Designing a Minibinder Against Holo-[acyl-carrier-protein] Synthase

The target is holo-[acyl-carrier-protein] synthase from Thermoflexales, an enzyme that activates acyl carrier protein by attaching a phosphopantetheine arm. The site is a largely hydrophobic patch of beta sheet formed by the target's first strand and a strand near its C-terminus, with a loop alongside. The binder is a 69-residue miniprotein.

Target sequence: MIAIGVDILEIRRMEQAIARFGDRLLRRVFTPAERQACRGRVAEYAARFAAKEAVAKALGVGLRIMAREGIGFHDVEILPDHRGQPHVHLRGWAAERARVLGLKQWAVSMTHDGGFAIAVVASIGGLSSLDLPPEHRS

Starting binder sequence: MDLIDISGMTPEEKKKKLEEVLKSFFENREEFKKAKTLKEKKEVLKQRGIDLANYLMLIGGYEKARVNV

The two are predicted to dock like this:
């Protein structure tokens, strides 16, 4: 199975939210490691917010501000590897939802252009026809 | 372009379909540049999400996909 989630948001809206709510917003939405990776750059925060939304969409759920009807903001963590490529890390209810759905591999692409932040998330799991003998692939 | 059905496709059919998917991807990239509003951009992104799902199905041999934008 392939699951695709996509999200787009205006960077200016993230900028306005940070200006209005400050560090409390950043701590509520982003882990300490994510805040360190963003280095105070609004476009980086916007892209990661879009990525968290895209993961929730791929899981068929929403991000929760409160309690148990969706995954939490910190249940999805987007961090760079040693080469700067972003990776998805799931915990809590996000990890459990992924396990129930059989979605095991995750990829994320983040970009910001023209005042928008865009995130594309792809996840795969379950049986592929390439996991079968060649006679079953056609 | 809609989500495709790869079940029963020969390798030649998959290759030909992959070329169609790549063309759709580049066309939708240009449509994204033309879109001005958030709503218009989201509509184009839905099509690009389908292009990506079709690509992954063809390359990876997965017969089911879900796209949420």
């Amino acid at each position: 199975m392939i699951a695709i989630g996509v999200d787009i948001l205006e960077i200016r809206r993230m900028e306005q939210a940070i200006a209005r709510f400050g560090d409390r917003l950043l701590r509520r939405v982003f882990t300490p490691a994510e805040r360190q990776a963003c280095r105070g750059r609004v476009a980086e925060y916007a892209a990661r917010f879009a990525a968290k939304e895209a993961v929730a969409k791929a899981l068929g759920v929403g991000l929760r501000i409160m309690a148990r009807e969706g995954i939490g903001f910190h249940d999805v963590e987007i961090l760079p590897d040693h080469r700067g490529q972003p990776h998805v890390h799931l915990r809590g209810w996000a990890a459990e939802r992924a396990r129930v759905l059989g979605l095991k591999q995750w990829a994320v692409s983040m970009t910001h252009d023209g005042g928008f932040a865009i995130a594309v998330v792809a996840s795969i799991g379950g049986l592929s026809s390439l996991d079968l003998p060649p006679e079953h692939r056609s | 372009m809609d989500l495709i059905d790869i079940s029963g496709m020969t390798p030649e059919e998959k290759k030909k379909k992959l070329e169609e998917v790549l063309k759709s991807f580049f066309e939708n990239r240009e449509e994204f540049k033309k879109a001005k509003t958030l709503k218009e951009k989201k509509e184009v992104l839905k099509q690009r999400g389908i292009d990506l799902a079709n690509y992954l199905m063809l390359i990876g041999g997965y017969e089911k996909a879900r796209v949420n934008v």

At the start, the binder's second strand pairs with the backbone of target Ile2, Ile4 and Val6. Its second helix lies across those residues and reaches target Ile8, Phe116 and Ile118, while the connecting loop sits near target Ile124 and Ser128.

All structures here are computed rather than measured, so read every effect on binding as a prediction. Each round mutates the working design, meaning the best binder so far, and only improvements are carried forward.

1. M57Q puts a polar amide in place of a second-helix methionine that only grazes target Ile2. The predicted affinity declines from that of the working design. Gln57 rests against target Ile2, but binder Ala65 loses its contact with the same residue. Covering a hydrocarbon side chain with a polar one may be a poor trade.

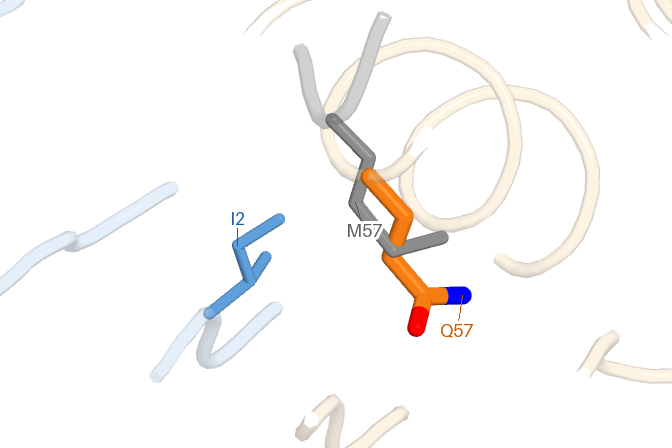
M57Q beside target Ile2, with the old side chain gray, the new one orange and the target blue. Each close-up shows one of several predicted models, with close polar atoms joined by dashes; the discussion ignores those that don't recur across predictions.

2. M57Y puts an aromatic ring at the same position, and R66H changes the pairing strand. Binder Arg66 touches target Met1, makes backbone hydrogen bonds to Ile2 and Ile4, and lies near the target's like-charged Arg97. The variant is expected to bind far more weakly than the working design. It cannot be placed reliably on the target, so neither mutation can be singled out. Any relief of charge repulsion is apparently outweighed.

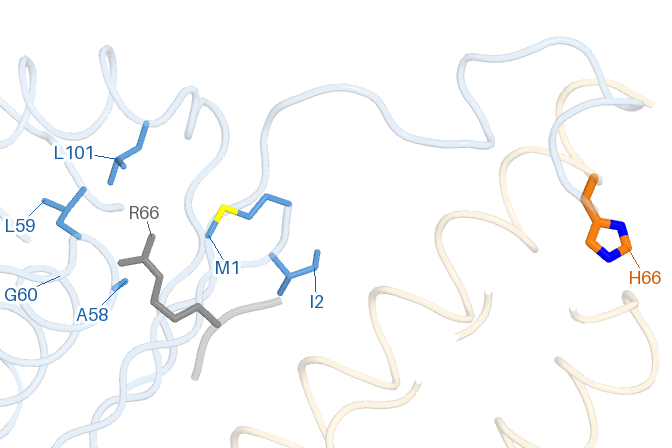
R66H overlaid on the working design's pose, near target Met1, Ile2, Leu59 and Leu101.

3. L3F enlarges a leucine in the binder's first strand that has no lasting contact with the target. In terms of predicted binding, L3F makes the binder far inferior to the working design. Phe3 reaches target Ile2, but the binder shifts and its Ala65 comes off that residue. The ring may crowd a spot that is already filled.

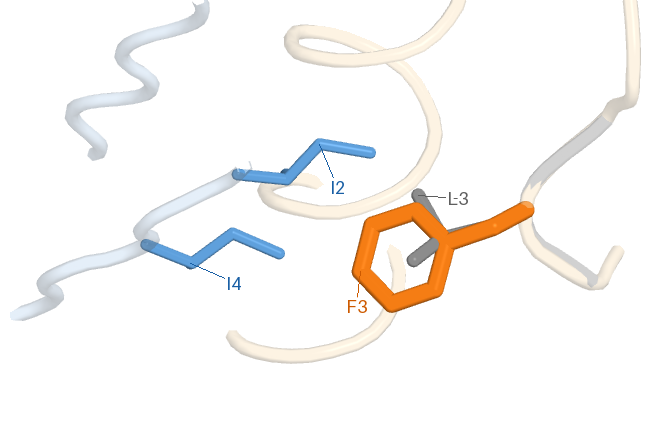
L3F near target Ile2 and Ile4, with the old binder overlaid on the variant's pose.

4. K14L replaces a first-helix lysine outside the interface, and A65L enlarges the strand alanine that sits against target Ile2. Computed affinity falls far below that of the working design. No dependable bound arrangement emerges. Leucine may be too bulky at position 65, though losing the lysine could also disturb the binder.

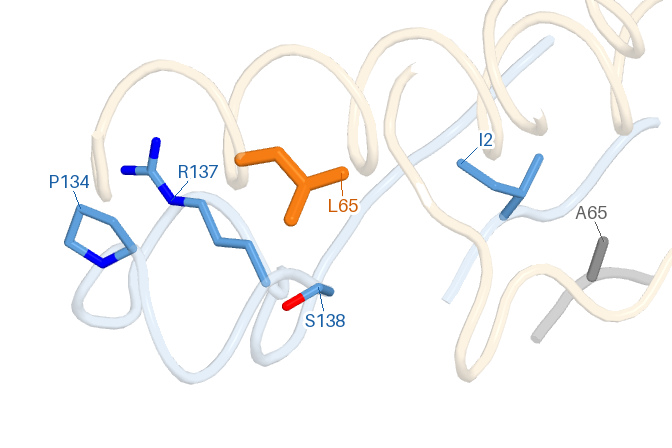
A65L overlaid on the working design's pose, near target Ile2, Pro134, Arg137 and Ser138.

5. F32R puts a charge where a first-helix phenylalanine meets target Ile8 and Ile118, and G49L adds a side chain where a second-helix glycine skims target Ile4. This variant is predicted to show much weaker binding than the working design. Leu49 contacts Ile4, but Arg32 finds no steady partner. The binder shifts, gaining contacts around its loop and strand while its Leu38 and Lys41 leave target Phe116. Arginine probably suits the isoleucine patch poorly, and the leucine may also push the helix aside.

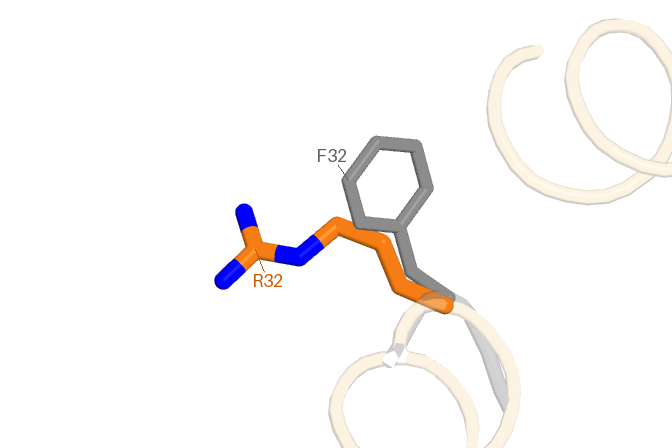
F32R with the old binder overlaid on the variant's pose and no target residue close enough to draw.

6. K41L replaces a second-helix lysine lying against target Ile8 and Phe116, and G49T replaces the glycine near target Ile4. For binding the target, the pair is expected to leave the binder far behind the working design. Leu41 keeps the lysine's partners and Thr49 meets target Ile4 and Val6, yet binder Tyr62, Ala65 and Val67 lose contacts with the target's first strand. Both variants that enlarge Gly49 fare badly, which suggests that space is tight there, although neither isolates the position.

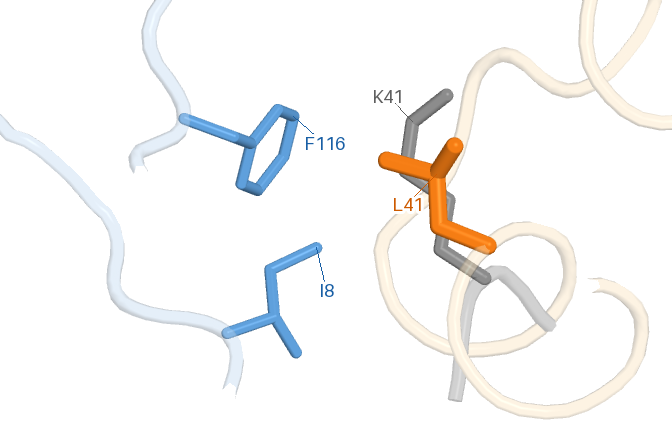
K41L beside target Ile8 and Phe116.

7. G61Q and Y62F alter the binder's connecting loop. Gly61 hydrogen-bonds through its backbone to target Ser129, and Tyr62 nestles among target Met1, Ile2, Ile124 and Ser128. The affinity prediction is a steep decline from the working design. The variant has no trustworthy placement on the target. The loop may need glycine's backbone freedom, tyrosine's hydroxyl, or both.

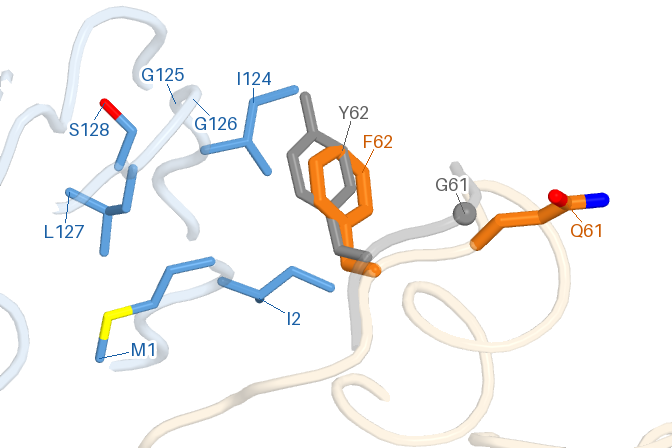
G61Q and Y62F with target Met1, Ile2 and the stretch from Ile124 to Ser128.

8. K41A trims the lysine that lies on target Ile8 and Phe116 down to a methyl group. The K41A variant is expected to bind on par with the working design, and it is not kept. Ala41 only brushes Ile8, and the binder shifts so that its Lys15 hydrogen-bonds to the backbone of target Trp106 and its Leu18 meets target Ala107 and Ala122. These gains may offset the losses, so the lysine seems dispensable.

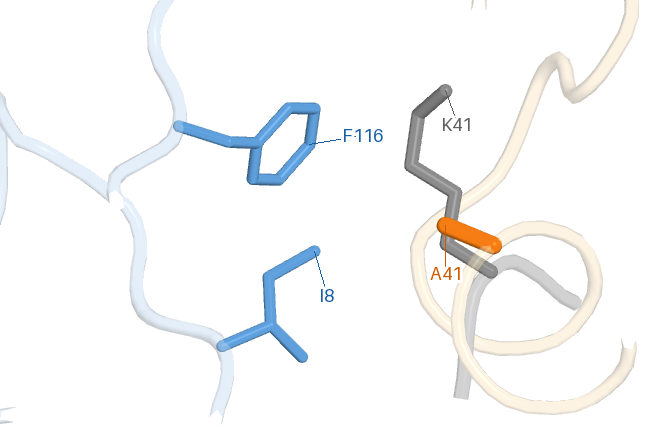
K41A beside target Ile8 and Phe116.

9. M9Q changes a loop methionine in faint contact with target Ser138, and L52E changes a second-helix leucine that covers target Ile4. In modelled binding, the two make the binder far inferior to the working design. The bound position becomes uncertain. Burying a carboxylate against isoleucine is costly and is the likelier cause, but M9Q cannot be excluded.

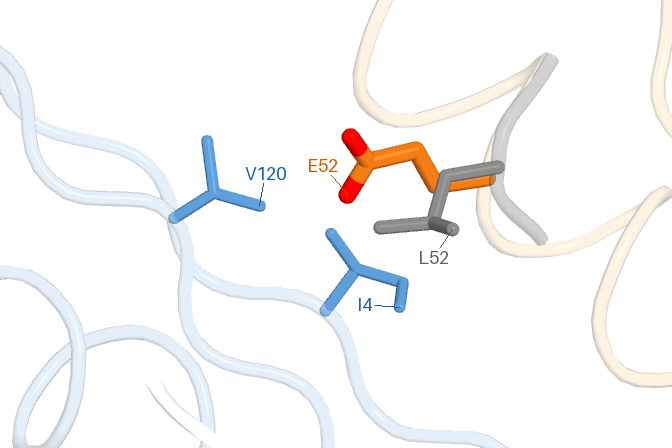
L52E overlaid on the working design's pose, near target Ile4 and Val120.

10. R66I and V67P change the middle of the pairing strand, where binder Arg66 bonds to the backbone of target Ile2 and Ile4 and binder Val67 leans on Ile4. Predicted affinity drops sharply relative to the working design. The binder sits in a different pose, with neither new residue holding the target. Proline lacks an amide hydrogen and fits poorly in a beta strand, so it plausibly disrupts the pairing, though R66I may contribute.

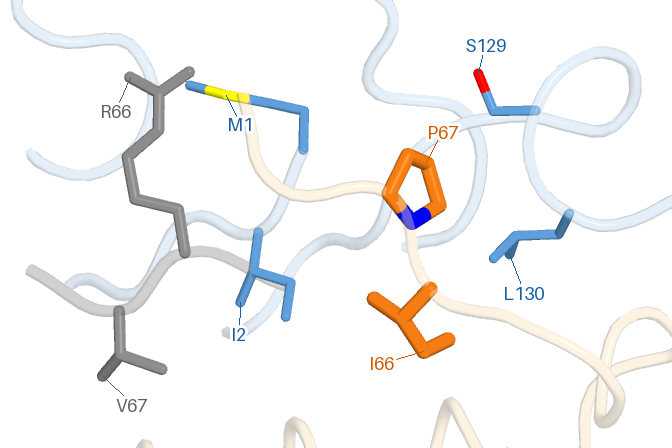
R66I and V67P near target Met1, Ile2, Ser129 and Leu130, with the old binder overlaid on the variant's pose.

11. E43K reverses the charge of a second-helix glutamate that makes no regular contact with the target. The E43K variant is predicted to bind more strongly than the working design, and it takes over that role. Lys43 also stays off the target, so contacts do not explain the gain. A better charge balance within the binder is one possibility.

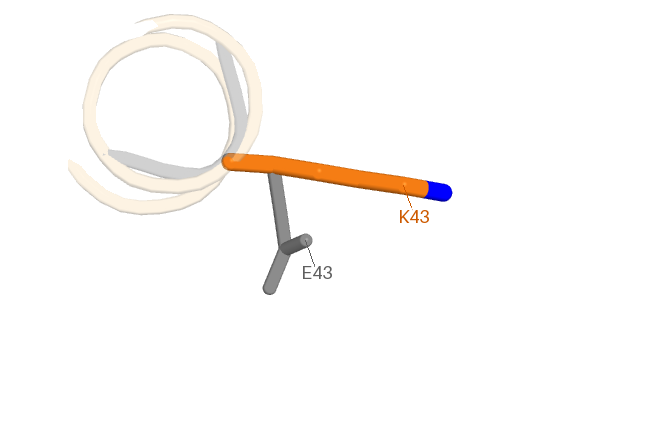
E43K, with no target residue close enough to draw.

12. M9W enlarges the loop methionine, now without a steady target contact, and M57Q again replaces the methionine grazing target Ile2. As to binding, the combination is computed to be inferior to the working design. Trp9 stays clear of the target, while Gln57 presses on Ile2. The result resembles that of M57Q alone, so the glutamine may account for it.

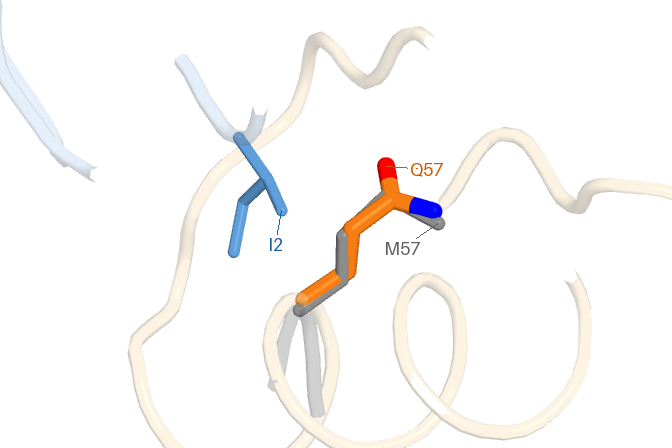
M57Q beside target Ile2.

13. N54L replaces a second-helix asparagine that does not engage the target. Predicted affinity shows no real departure from the working design, which stays as it is. Leu54 does not engage the target either. Leucine generally favors helices more than asparagine does, but no benefit is evident here.

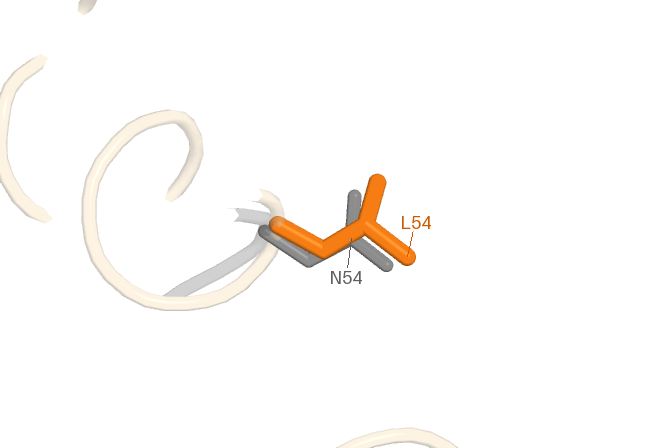
N54L, with no target residue near enough to appear.

14. M9W and R48F put aromatic rings in the early loop and the second helix, replacing residues with no persistent target contact. The variant is expected to show stronger binding than the working design, and both mutations are carried forward with E43K. Neither ring makes a steady contact in this model, which leaves the gain unexplained. M9W brought no evident rescue in round 12, hinting at R48F, but that mutation is not tested alone.

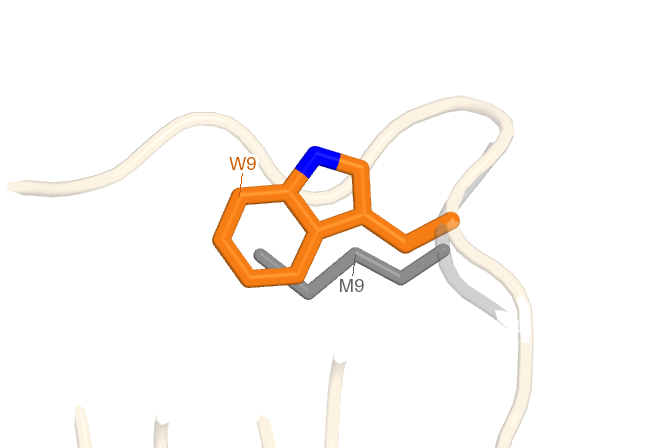
M9W, with no target residue close enough to draw.

15. G60A and G61E replace the glycines where the second helix turns into the loop. Their backbones hydrogen-bond to target Ser128 and Ser129, respectively. In terms of predicted binding, the mutations make the binder far inferior to the working design. No convincing pose is found. As in round 7, Gly61 gains a side chain, so the turn may depend on a conformation that glycine adopts most easily.

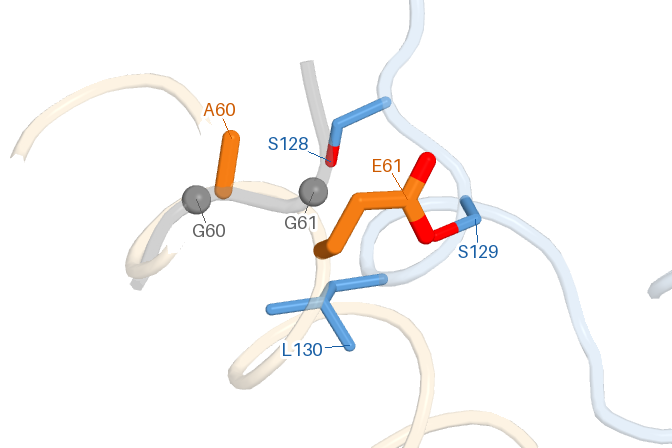
G60A and G61E overlaid on the working design's pose, near target Ser128, Ser129 and Leu130.

16. N54L revisits the asparagine outside the interface, and G60S replaces the glycine bonded to target Ser128. Computed affinity improves on the working design, and both mutations are kept. Leu54 remains off the target, and Ser60 lightly touches target Ile2. Binder Gly61 loses its backbone bond to target Ser129, while binder Phe32 gains contact with target Ile8 and binder Tyr62 with target Gly125. Since N54L was neutral in an earlier background, the serine may be helping by reseating the loop, though the two could act together.

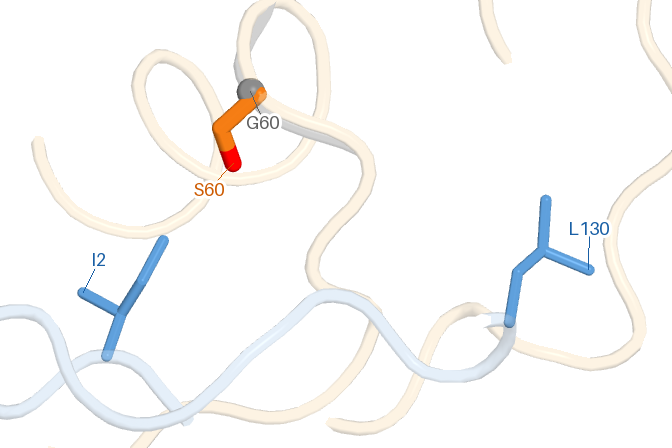
G60S near target Ile2 and Leu130.

17. L45W enlarges the helix leucine seated on target Val6, Ile8 and Ile118. Y62L replaces the tyrosine that now contacts target Met1, Ile2 and Ile124 through Ser128, with hydrogen bonds to the backbone of Gly125 and Gly126. The variant is predicted to bind far more weakly than the working design. Trp45 spreads across the sheet and hydrogen-bonds to the backbone of target Asp7 and Ala119, but Leu62 retains only Ile2, and binder Asn68 loses its backbone bond to target Val6. Losing the tyrosine's network probably outweighs the new contacts, or the tryptophan itself may strain the strand pairing.

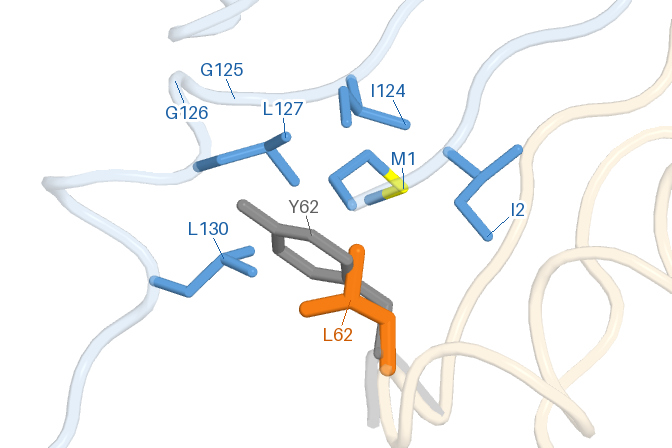
Y62L with target Met1, Ile2, Ile124 through Leu127, and Leu130.

18. N68P replaces a strand asparagine that pairs with the backbone of target Ile4 and Val6, and that also touches target Lys57 and bonds to its backbone. For binding the target, N68P is expected to make the binder inferior to the working design. Pro68 lies against Ile4 and Val6 without those hydrogen bonds, the pose shifts, and binder Val67 and Val69 lose their contacts. Nonpolar contact apparently cannot substitute for backbone pairing here.

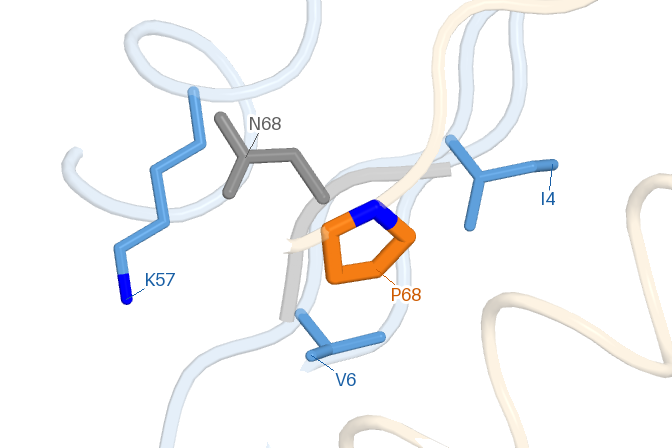
N68P with target Ile4, Val6 and Lys57.

The best design overall comes from round 16 and carries M9W, E43K, R48F, N54L and G60S. It is predicted to bind far better than the start, and its interface is modelled with confidence. In that model, binder Phe48 rests on target Val120, a contact not seen when the mutation first appeared.

Final binder sequence: MDLIDISGWTPEEKKKKLEEVLKSFFENREEFKKAKTLKEKKKVLKQFGIDLALYLMLISGYEKARVNV

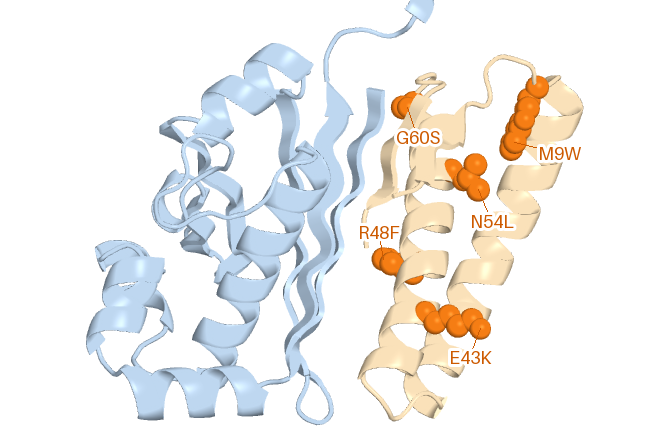
The whole final complex, with the target pale blue, the binder pale orange and the side chains that differ from the start as orange spheres.

For this target, the predictions favor a binder that extends the beta sheet and covers its hydrophobic face. Binder Lys64, Arg66 and Asn68 supply backbone hydrogen bonds to target Ile2, Ile4 and Val6, while the small nonpolar Ala65, Val67 and Val69 of the binder pack beside them. On the helices, the favored side chains are hydrophobic: Phe32, Leu38 and Leu45 around target Ile8, Phe48 on target Val120, Leu52 on target Ile4, and Leu56 and Met57 on target Ile2. In the binder's turn, the models favor serine at 60, glycine at 61 and a tyrosine at 62 that both packs and hydrogen-bonds. Positions off the interface also deserve attention, as lysine at 43 shows.

The predictions argue against proline in the pairing strand, charge at binder positions 32 and 52, glutamine at 57, and added bulk at 3, 49 or 65, although several of these cautions rest on paired mutations. They give little reward to a new contact that comes at the cost of the strand pairing or the tyrosine's hold on the target.